# Minibinder variants against a bacterial RidA family protein

Target, a bacterial RidA family protein: MVNGNSEKSFINPPELAKPVGFSYAARTRGVTIYLAGQTAMDAHGAIVGAGDIVAQFRQAVANMQIVLRDSGATFQDVVKLNFFVTDIAAYQANAKNIGAIYREFFGKHFPAMTLVEVKRLFDEQAMIEIEGVAVIAE

Starting minibinder: QPKYNFNYFPFAIPELMDELEEAGIFSEEELEEIEDMLYDYYANSPEAFKQLFQALVEMLEEQ

Folding the sequences together gives this model.
């Protein structure tokens, strides 16, 4: 532990179009932490911010922060994110506020990422779900 | 052939704005207008977004 460091390399091959706001791959060494998806579910099992993707994004990231903390990690240890949204137009229309929240929690940290639209999430009021993978030092 | 992959993550917009501010090419008013255009195009005009973002990055590379 004392001499161990997690090692993270974000890899963006020059043969591919240059990625904006994400990385194509993360090559890592360390202890892998698999994070379950988070929606805007509060501690009582209710979705916060119905109809408000910005409020839901904030709550989902705040939930992830709690899991990261209890896993011995921070947002800087996250190497992969997957975003599932029910309405890409709503996501795009709120990009400024979503980006501001992202920067508040992740800073200038751009892991490998996927974003897709899905027909629905398990909770009908959920507009966004975020799952990730983190890597920490041994 | 496209030089950038805009997998529709707006997270790089704040980074670009910081770099533009540091370069000192634009006034504060111009930076606000550029940021507003970037987010508007991101939401409504993907081709214009790509063109504007790419042009700004190329301008920074010439500094």
């Amino acid at each position: 532990m004392v001499n161990g460091n997690s090692e993270k390399s974000f890899i963006n091959p020059p043969e591919l179009a240059k990625p904006v706001g994400f990385s194509y791959a993360a090559r890592t060494r360390g202890v892998t932490i698999y994070l379950a998806g988070q929606t805007a579910m509060d501690a009582h099992g209710a979705i916060v911010g119905a109809g408000d993707i910005v409020a839901q994004f904030r709550q989902a990231v705040a939930n992830m922060q709690i899991v990261l903390r209890d896993s011995g990690a921070t947002f800087q240890d996250v190497v992969k994110l997957n975003f599932f949204v029910t309405d890409i137009a709503a996501y795009q229309a709120n990009a400024k506020n979503i980006g501001a929240i992202y920067r508040e929690f992740f800073g200038k940290h751009f892991p490998a990422m996927t974003l897709v639209e899905v027909k629905r999430l398990f909770d009908e009021q959920a507009m966004i779900e975020i799952e990730g993978v983190a890597v920490i030092a041994e | 052939q496209p030089k950038y992959n805009f997998n529709y993550f707006p997270f790089a917009i704040p980074e670009l704005m910081d770099e533009l501010e540091e370069a000192g090419i634009f006034s504060e008013e111009e930076l606000e207008e550029i940021e507003d255009m970037l987010y508007d195009y991101y939401a409504n005009s993907p081709e214009a977004f790509k063109q504007l973002f790419q042009a700004l990055v190329e301008m920074l590379e010439e500094q």

Every structure and outcome described here was computed rather than measured.

## N5W and D18Y

Under the N5W and D18Y variant, predicted interaction with the target was essentially unaffected. The binder's loop residue Asn5 had lain against target Ala17 and Phe22 and hydrogen-bonded to Tyr24 and the backbone of Lys18 and Val20, whereas Trp5 only grazed Ala17 and Lys18. In binder helix 1, Tyr18 traded salt bridges with target Arg103 and Lys108 for broader packing and a hydrogen bond to Arg103. Gains and losses may have cancelled. The starting design remained the reference, the best design so far.

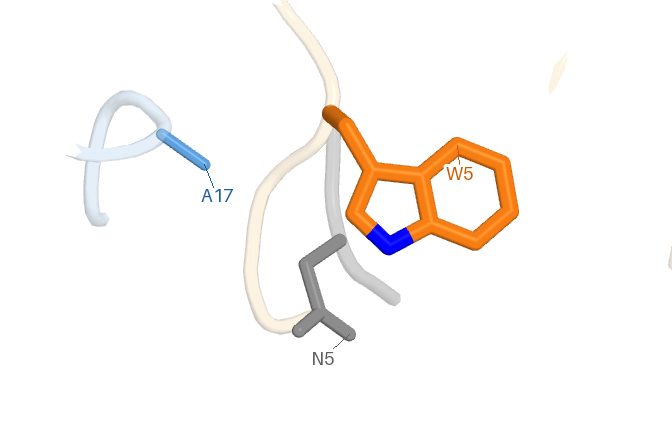
N5W near target Ala17, with the old binder laid onto the new pose, the old side chain gray, the new one orange and the target blue. These views use one predicted model apiece and draw its polar contacts as dashes; the text follows the consensus of the predictions, so the two can differ.

## P10V and P14L

Versus the reference, the P10V and P14L variant was predicted to bind better. In binder helix 1, Val10 kept proline's contacts with target Tyr91 and Ala95. Pro14 had met only target Arg103, but Leu14 also reached Gly99, Tyr102 and Phe110 and made a backbone hydrogen bond to Arg103. Binder Glu15 gained a hydrogen bond to the target's Gly21 backbone. Leucine plausibly covered this partly aromatic patch better, although neither mutation was tested alone. The variant became the reference.

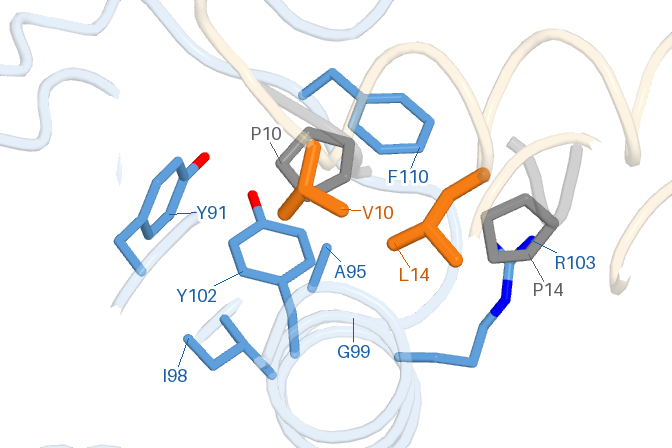
P10V and P14L among target Tyr91, Ala95, Gly99, Tyr102, Arg103 and Phe110.

## N7Q and Y39F

Once N7Q and Y39F were introduced, the modelled interaction weakened. In the binder's loop, Gln7 brushed target Phe22, where Asn7 had made no lasting contact. In helix 2, Phe39 rested on target Ala95 and Lys96 as tyrosine had. These contacts did not explain the loss, and neither mutation was kept.

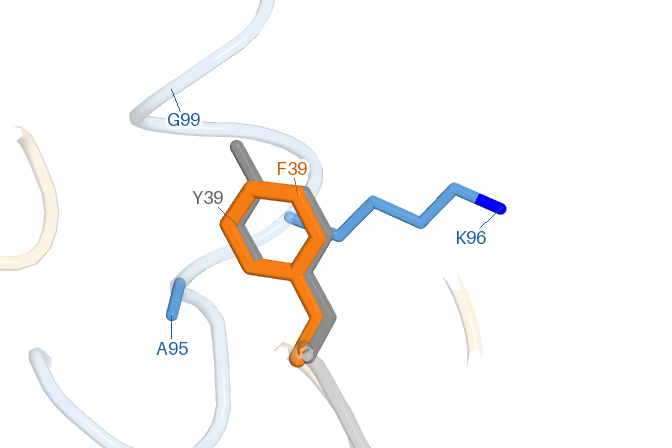
Y39F beside target Ala95, Lys96 and Gly99.

## F26Y and Y39F

For F26Y with Y39F, predicted affinity declined from the reference. Binder loop position 26 had no persistent target partner with either ring, and Phe39 again preserved the packing against target Ala95 and Lys96. One hydroxyl had been added and another removed, but the contacts did not reveal which mattered. The reference stood.

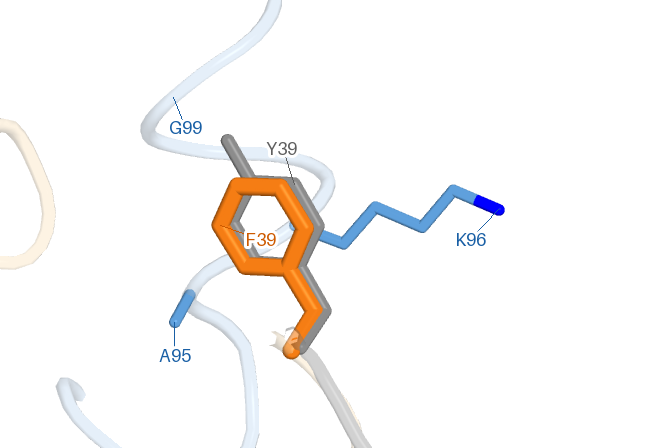
Y39F with target Ala95, Lys96 and Gly99.

## V10M and Y39F

With V10M and Y39F, the binder was predicted to hold the target less tightly. The longer Met10 retained target Tyr91 and Ala95 and extended to Ile98 and Gly99, while binder Phe39 kept tyrosine's partners. The contacts offered no cause. The recurrence of Y39F suggested a cost to removing the hydroxyl in this background, without proving it. The pair was dropped.

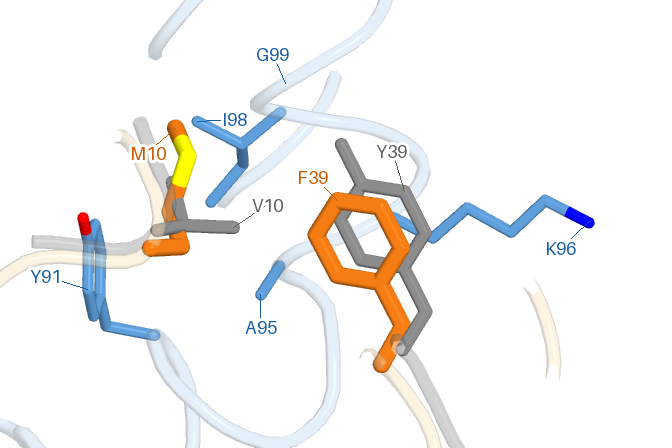
V10M and Y39F against target Tyr91, Ala95, Lys96, Ile98 and Gly99.

## A12V and F53Y

Introduced into the reference, A12V and F53Y produced a loss in predicted binding. Both binder positions, in helices 1 and 3 respectively, still touched target Val20. However, binder Leu14 lost target Tyr102, and binder Glu15 lost its packing against target Val20 and Phe110. The branched valine may have nudged helix 1 out of place, though Tyr53 could also have contributed. Neither was retained.

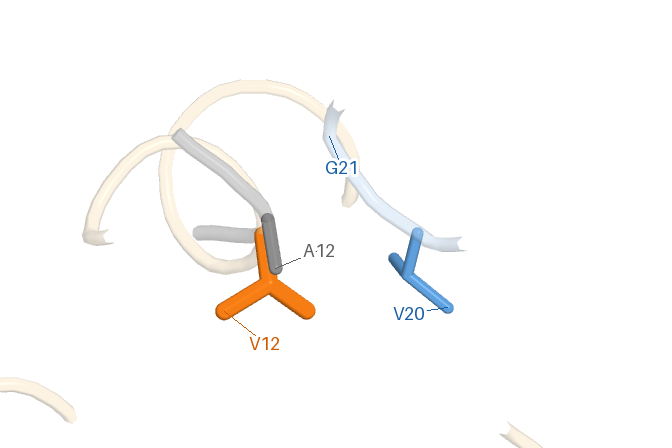
A12V next to target Val20 and Gly21.

## A12G and Y39Q

Under the A12G and Y39Q variant, the computed interaction was strongly disfavoured. Binder Gly12 only skimmed target Val20 and Gly21, and binder Leu14 lost target Tyr102. Gln39 hydrogen-bonded to the target's Lys96 backbone but gave up Ala95. Removing a methyl group and a ring probably reduced nonpolar packing, and glycine may also have loosened the helix. The reference was unchanged.

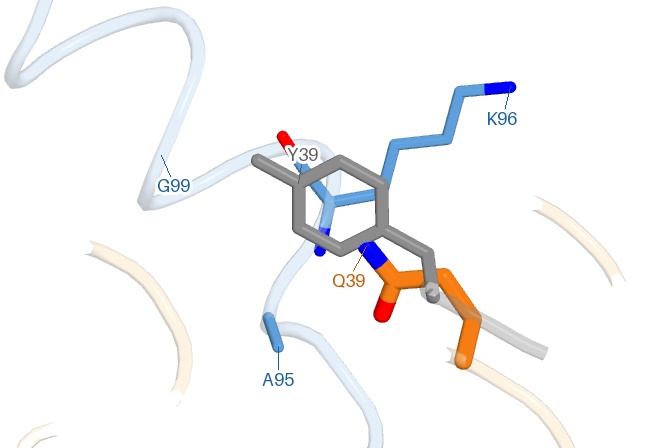
Y39Q beside target Ala95, Lys96 and Gly99.

## N5E and F9Q

Versus the reference, the N5E and F9Q variant was predicted to bind about equally well. Binder Glu5 kept only the backbone pairing with target Lys18, but binder Asn7 picked up hydrogen bonds to target Lys18, Val20 and Tyr24. In helix 1, Phe9 had no stable contact in the reference, whereas Gln9 met target Phe22 and paired with the Val20 backbone. The loop apparently compensated by rearranging its bonds. The mutations were not carried forward.

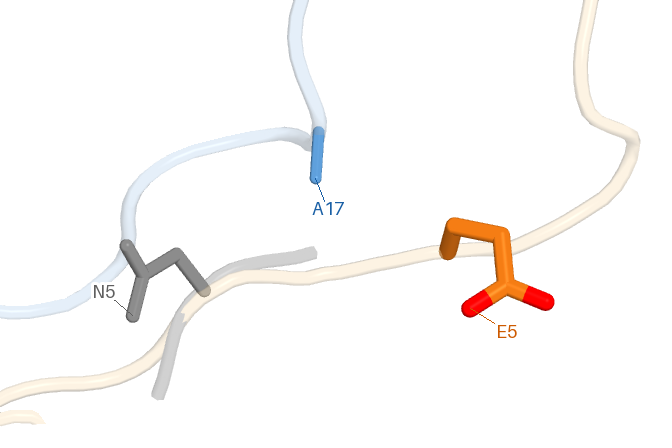
N5E near target Ala17, with the old binder superimposed on the new pose.

## F9Y, A12L, L14V and E15D

Once F9Y, A12L, L14V and E15D were introduced, the modelled interaction weakened sharply. All lay in binder helix 1. The shorter Val14 lost target Tyr102, Phe110 and the hydrogen bond to Arg103. Leu12 stayed on target Val20, Asp15 kept glutamate's contacts, and Tyr9 added a backbone hydrogen bond with target Tyr91. Lost reach at position 14 and added bulk at 12 were plausible causes. The set was discarded.

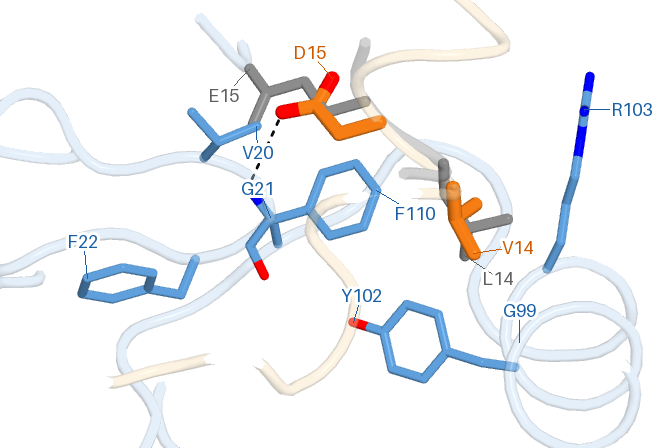
L14V and E15D among target Val20, Gly21, Gly99, Tyr102, Arg103 and Phe110.

## A12K and L16I

For A12K with L16I, predicted affinity fell far below that of the reference. In binder helix 1, Ala12 had sat against target Val20, which Leu16 touched only lightly. The variant could not be placed reliably on the target, so its contacts were unknown. A long, charged lysine may have been a poor fit for alanine's nonpolar site. The reference was kept.

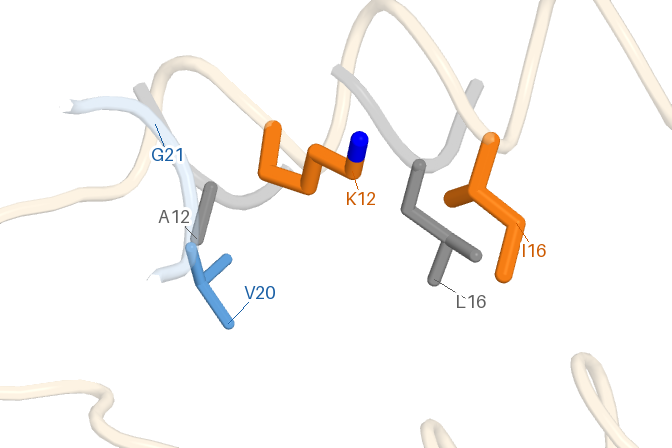
A12K and L16I with target Val20 and Gly21.

## N5M and L14F

With N5M and L14F, the binder was expected to bind much less tightly. Met5 kept target Phe22 but lost asparagine's hydrogen bonds. Phe14 lay against target Gly99, Ala100 and Arg103 and no longer met Tyr102 or Phe110, suggesting that the rigid ring could not settle where leucine had. Salt bridges elsewhere were both gained and lost. Neither mutation was adopted.

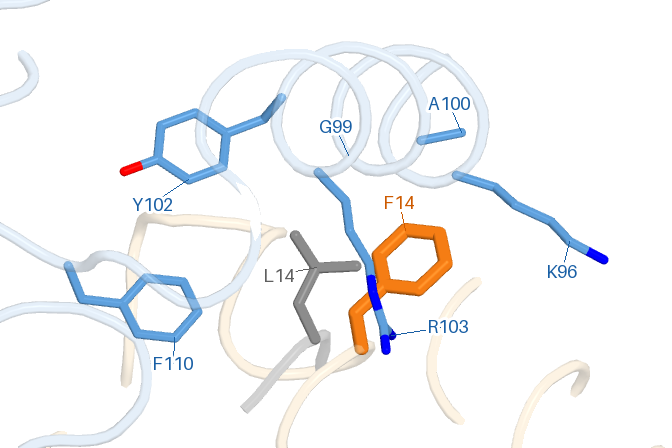
L14F among target Gly99, Ala100, Tyr102, Arg103 and Phe110.

## F9P and Q54D

Introduced into the reference, F9P and Q54D produced a gain in predicted binding. Neither binder position engaged the target consistently before or after, and the only addition was packing between binder Glu15 and target Gly21, so the contacts explained little. Proline may have steadied the start of helix 1, but its effect could not be separated from that of Asp54 in helix 3. This variant became the reference.

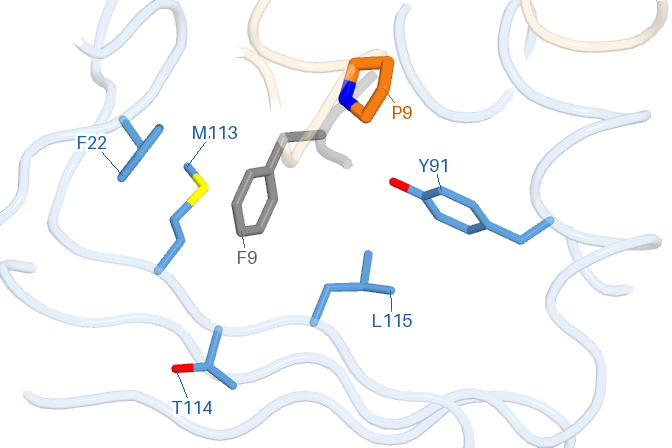
F9P with target Phe22, Tyr91, Met113, Thr114 and Leu115.

## V10M, E15D, Y42M and A43N

Under the V10M, E15D, Y42M and A43N variant, the computed interaction was favoured. Binder Met10 added target Ile98 and Gly99 to valine's contacts, while Asp15 let go of target Val20 but kept the bond to Gly21. In helix 2, Met42 held target Gln92 without Ala95, and Asn43 turned a glancing contact into a hydrogen bond with the Gln92 backbone. Binder Glu35 also gained a salt bridge to target Arg103. Wider packing and new polar bonds may both have helped, though V10M had not sufficed alongside Y39F. All four mutations entered the reference.

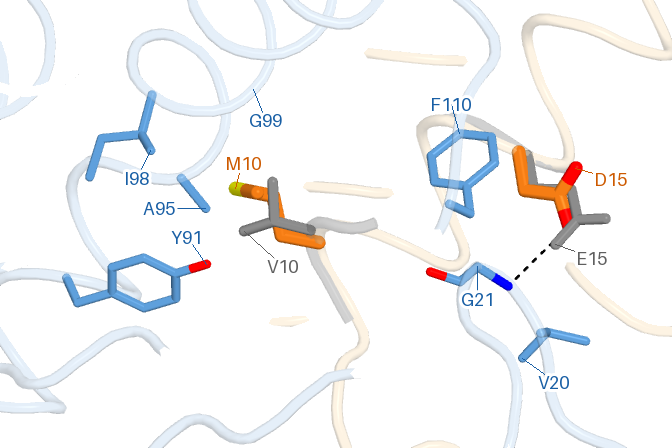
E15D and V10M among target Val20, Gly21, Tyr91, Ala95, Ile98 and Phe110.

## N7Q and F53M

Versus the reference, the N7Q and F53M variant was predicted to bind better. Gln7 settled against target Phe22, which Asn7 had not held, while Met53 touched target Val20 more lightly than phenylalanine had. Binder Asn5 and Asp15 recovered contact with target Val20, and binder Glu61 formed a salt bridge with target Lys18. Since N7Q had earlier accompanied a loss, the gain may have depended on Met53 or the changed background. The pair joined the reference.

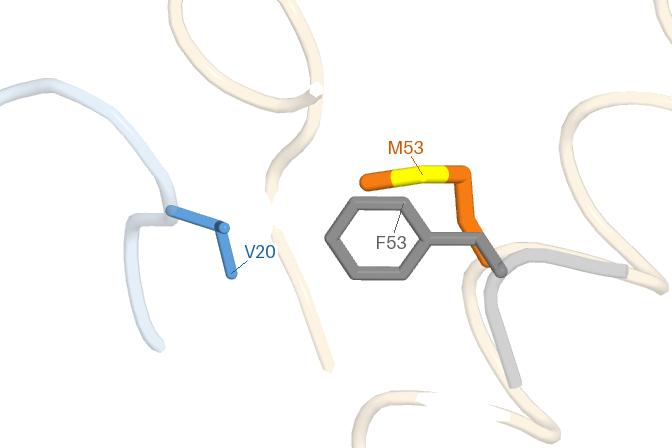
F53M beside target Val20.

## Y4H, L14R, D15W and E61D

Once Y4H, L14R, D15W and E61D were introduced, the modelled interaction weakened. Binder His4 in the loop and Asp61 in helix 3 preserved their predecessors' contacts. Arg14 lost target Tyr102 and brought a positive charge close to Arg103, while Trp15 lost the hydrogen bond to target Gly21. Binder Met10 also left target Ala95 and Ile98. Repulsion and a less well seated helix 1 were likely contributors. The reference stood.

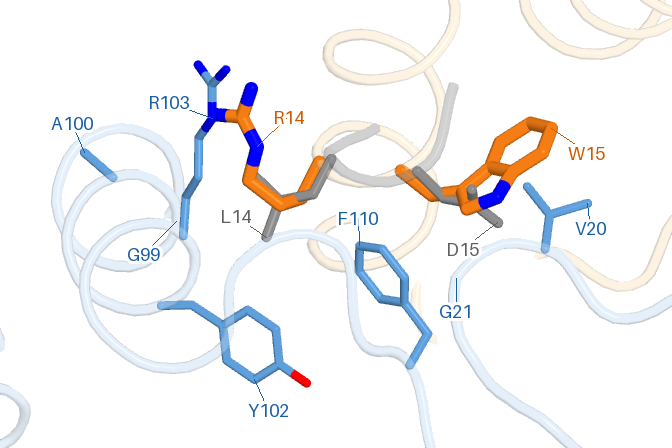
L14R and D15W among target Val20, Gly21, Tyr102, Arg103 and Phe110.

## Y4F, L14T, D18K and E61D

For Y4F, L14T, D18K and E61D, predicted affinity declined steeply. Binder Phe4 and Asp61 kept the existing contacts, but the small, polar Thr14 lost target Gly99 and Tyr102. Lys18 on the binder gave up the salt bridge to target Arg103 and lay beside the equally positive Lys108. Poorer packing and the charge reversal probably acted together. None of the mutations was kept.

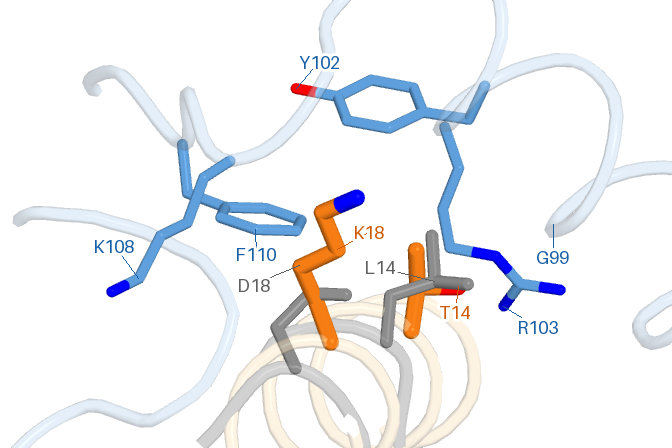
L14T and D18K near target Gly99, Tyr102, Arg103, Lys108 and Phe110.

## Y39F and S45D

With Y39F and S45D, the binder was predicted to bind about as tightly as before. Phe39 maintained the packing against target Ala95 and Lys96, and binder loop position 45 had no regular target partner as either residue. Either the hydroxyl mattered little in this background or Asp45 offset its removal. The reference was unchanged.

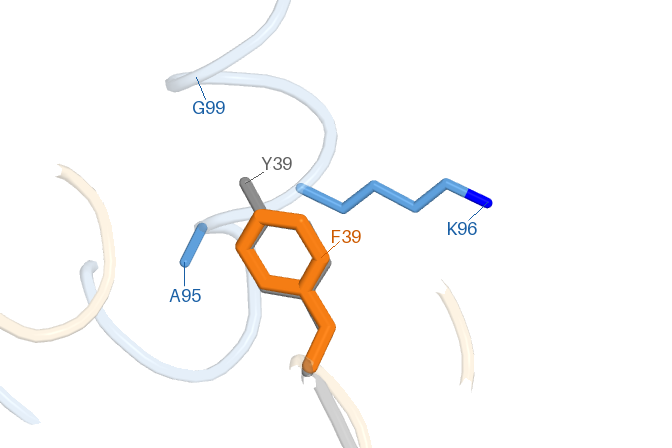
Y39F near target Ala95, Lys96 and Gly99.

## The final design and what the target favours

The best design carried N7Q, F9P, P10M, P14L, E15D, Y42M, A43N, F53M and Q54D. It was predicted to bind far better than the start, with a confidently modelled interface.

Final minibinder: QPKYNFQYPMFAILDLMDELEEAGIFSEEELEEIEDMLYDYMNNSPEAFKQLMDALVEMLEEQ

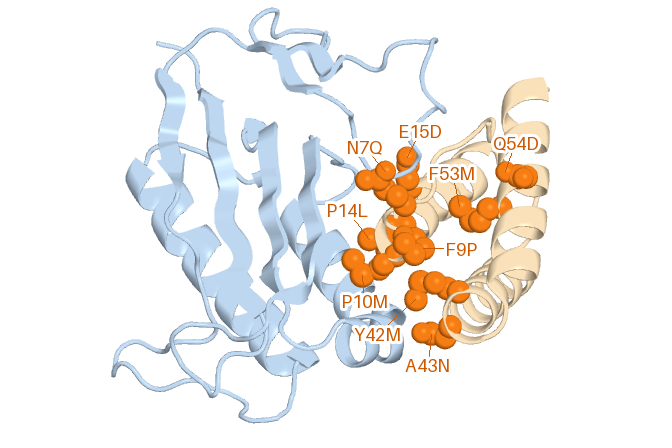
The final complex, with the target pale blue, the binder pale orange and side chains that differ from the start as orange spheres.

The predictions favoured a binder loop whose backbone, at positions 3 and 5, paired with target Lys18 and Val20. Binder Gln7 and Tyr8 covered target Phe22, with the tyrosine also spanning Met113 to Leu115.

Binder helix 1 supplied the hydrophobic centre. A flexible Met10 lay along target Tyr91, Ala95, Ile98 and Gly99, and an aromatic Phe11 met target Phe83, Tyr102 and Met113. A small Ala12 faced target Val20, and Leu14 covered target Gly99, Tyr102 and Phe110. From helix 2, Tyr39 and Met42 added packing around target Ala95.

At the rim, the favoured design set acidic binder residues against basic target ones: Asp18 and Glu35 with Arg103, Glu22 with Lys108, Asp36 with Lys96, and Glu61 with Lys18. The binder's polar Asp15 and Asn43 bonded to the target backbone at Gly21 and Gln92.

The predictions argued against replacing binder Ala12 or Leu14, since every variant that did so fared worse, and against placing positive charge near target Arg103. No variant replacing binder Tyr39 brought a gain. Because mutations always came in groups, these preferences for individual positions remained inferences.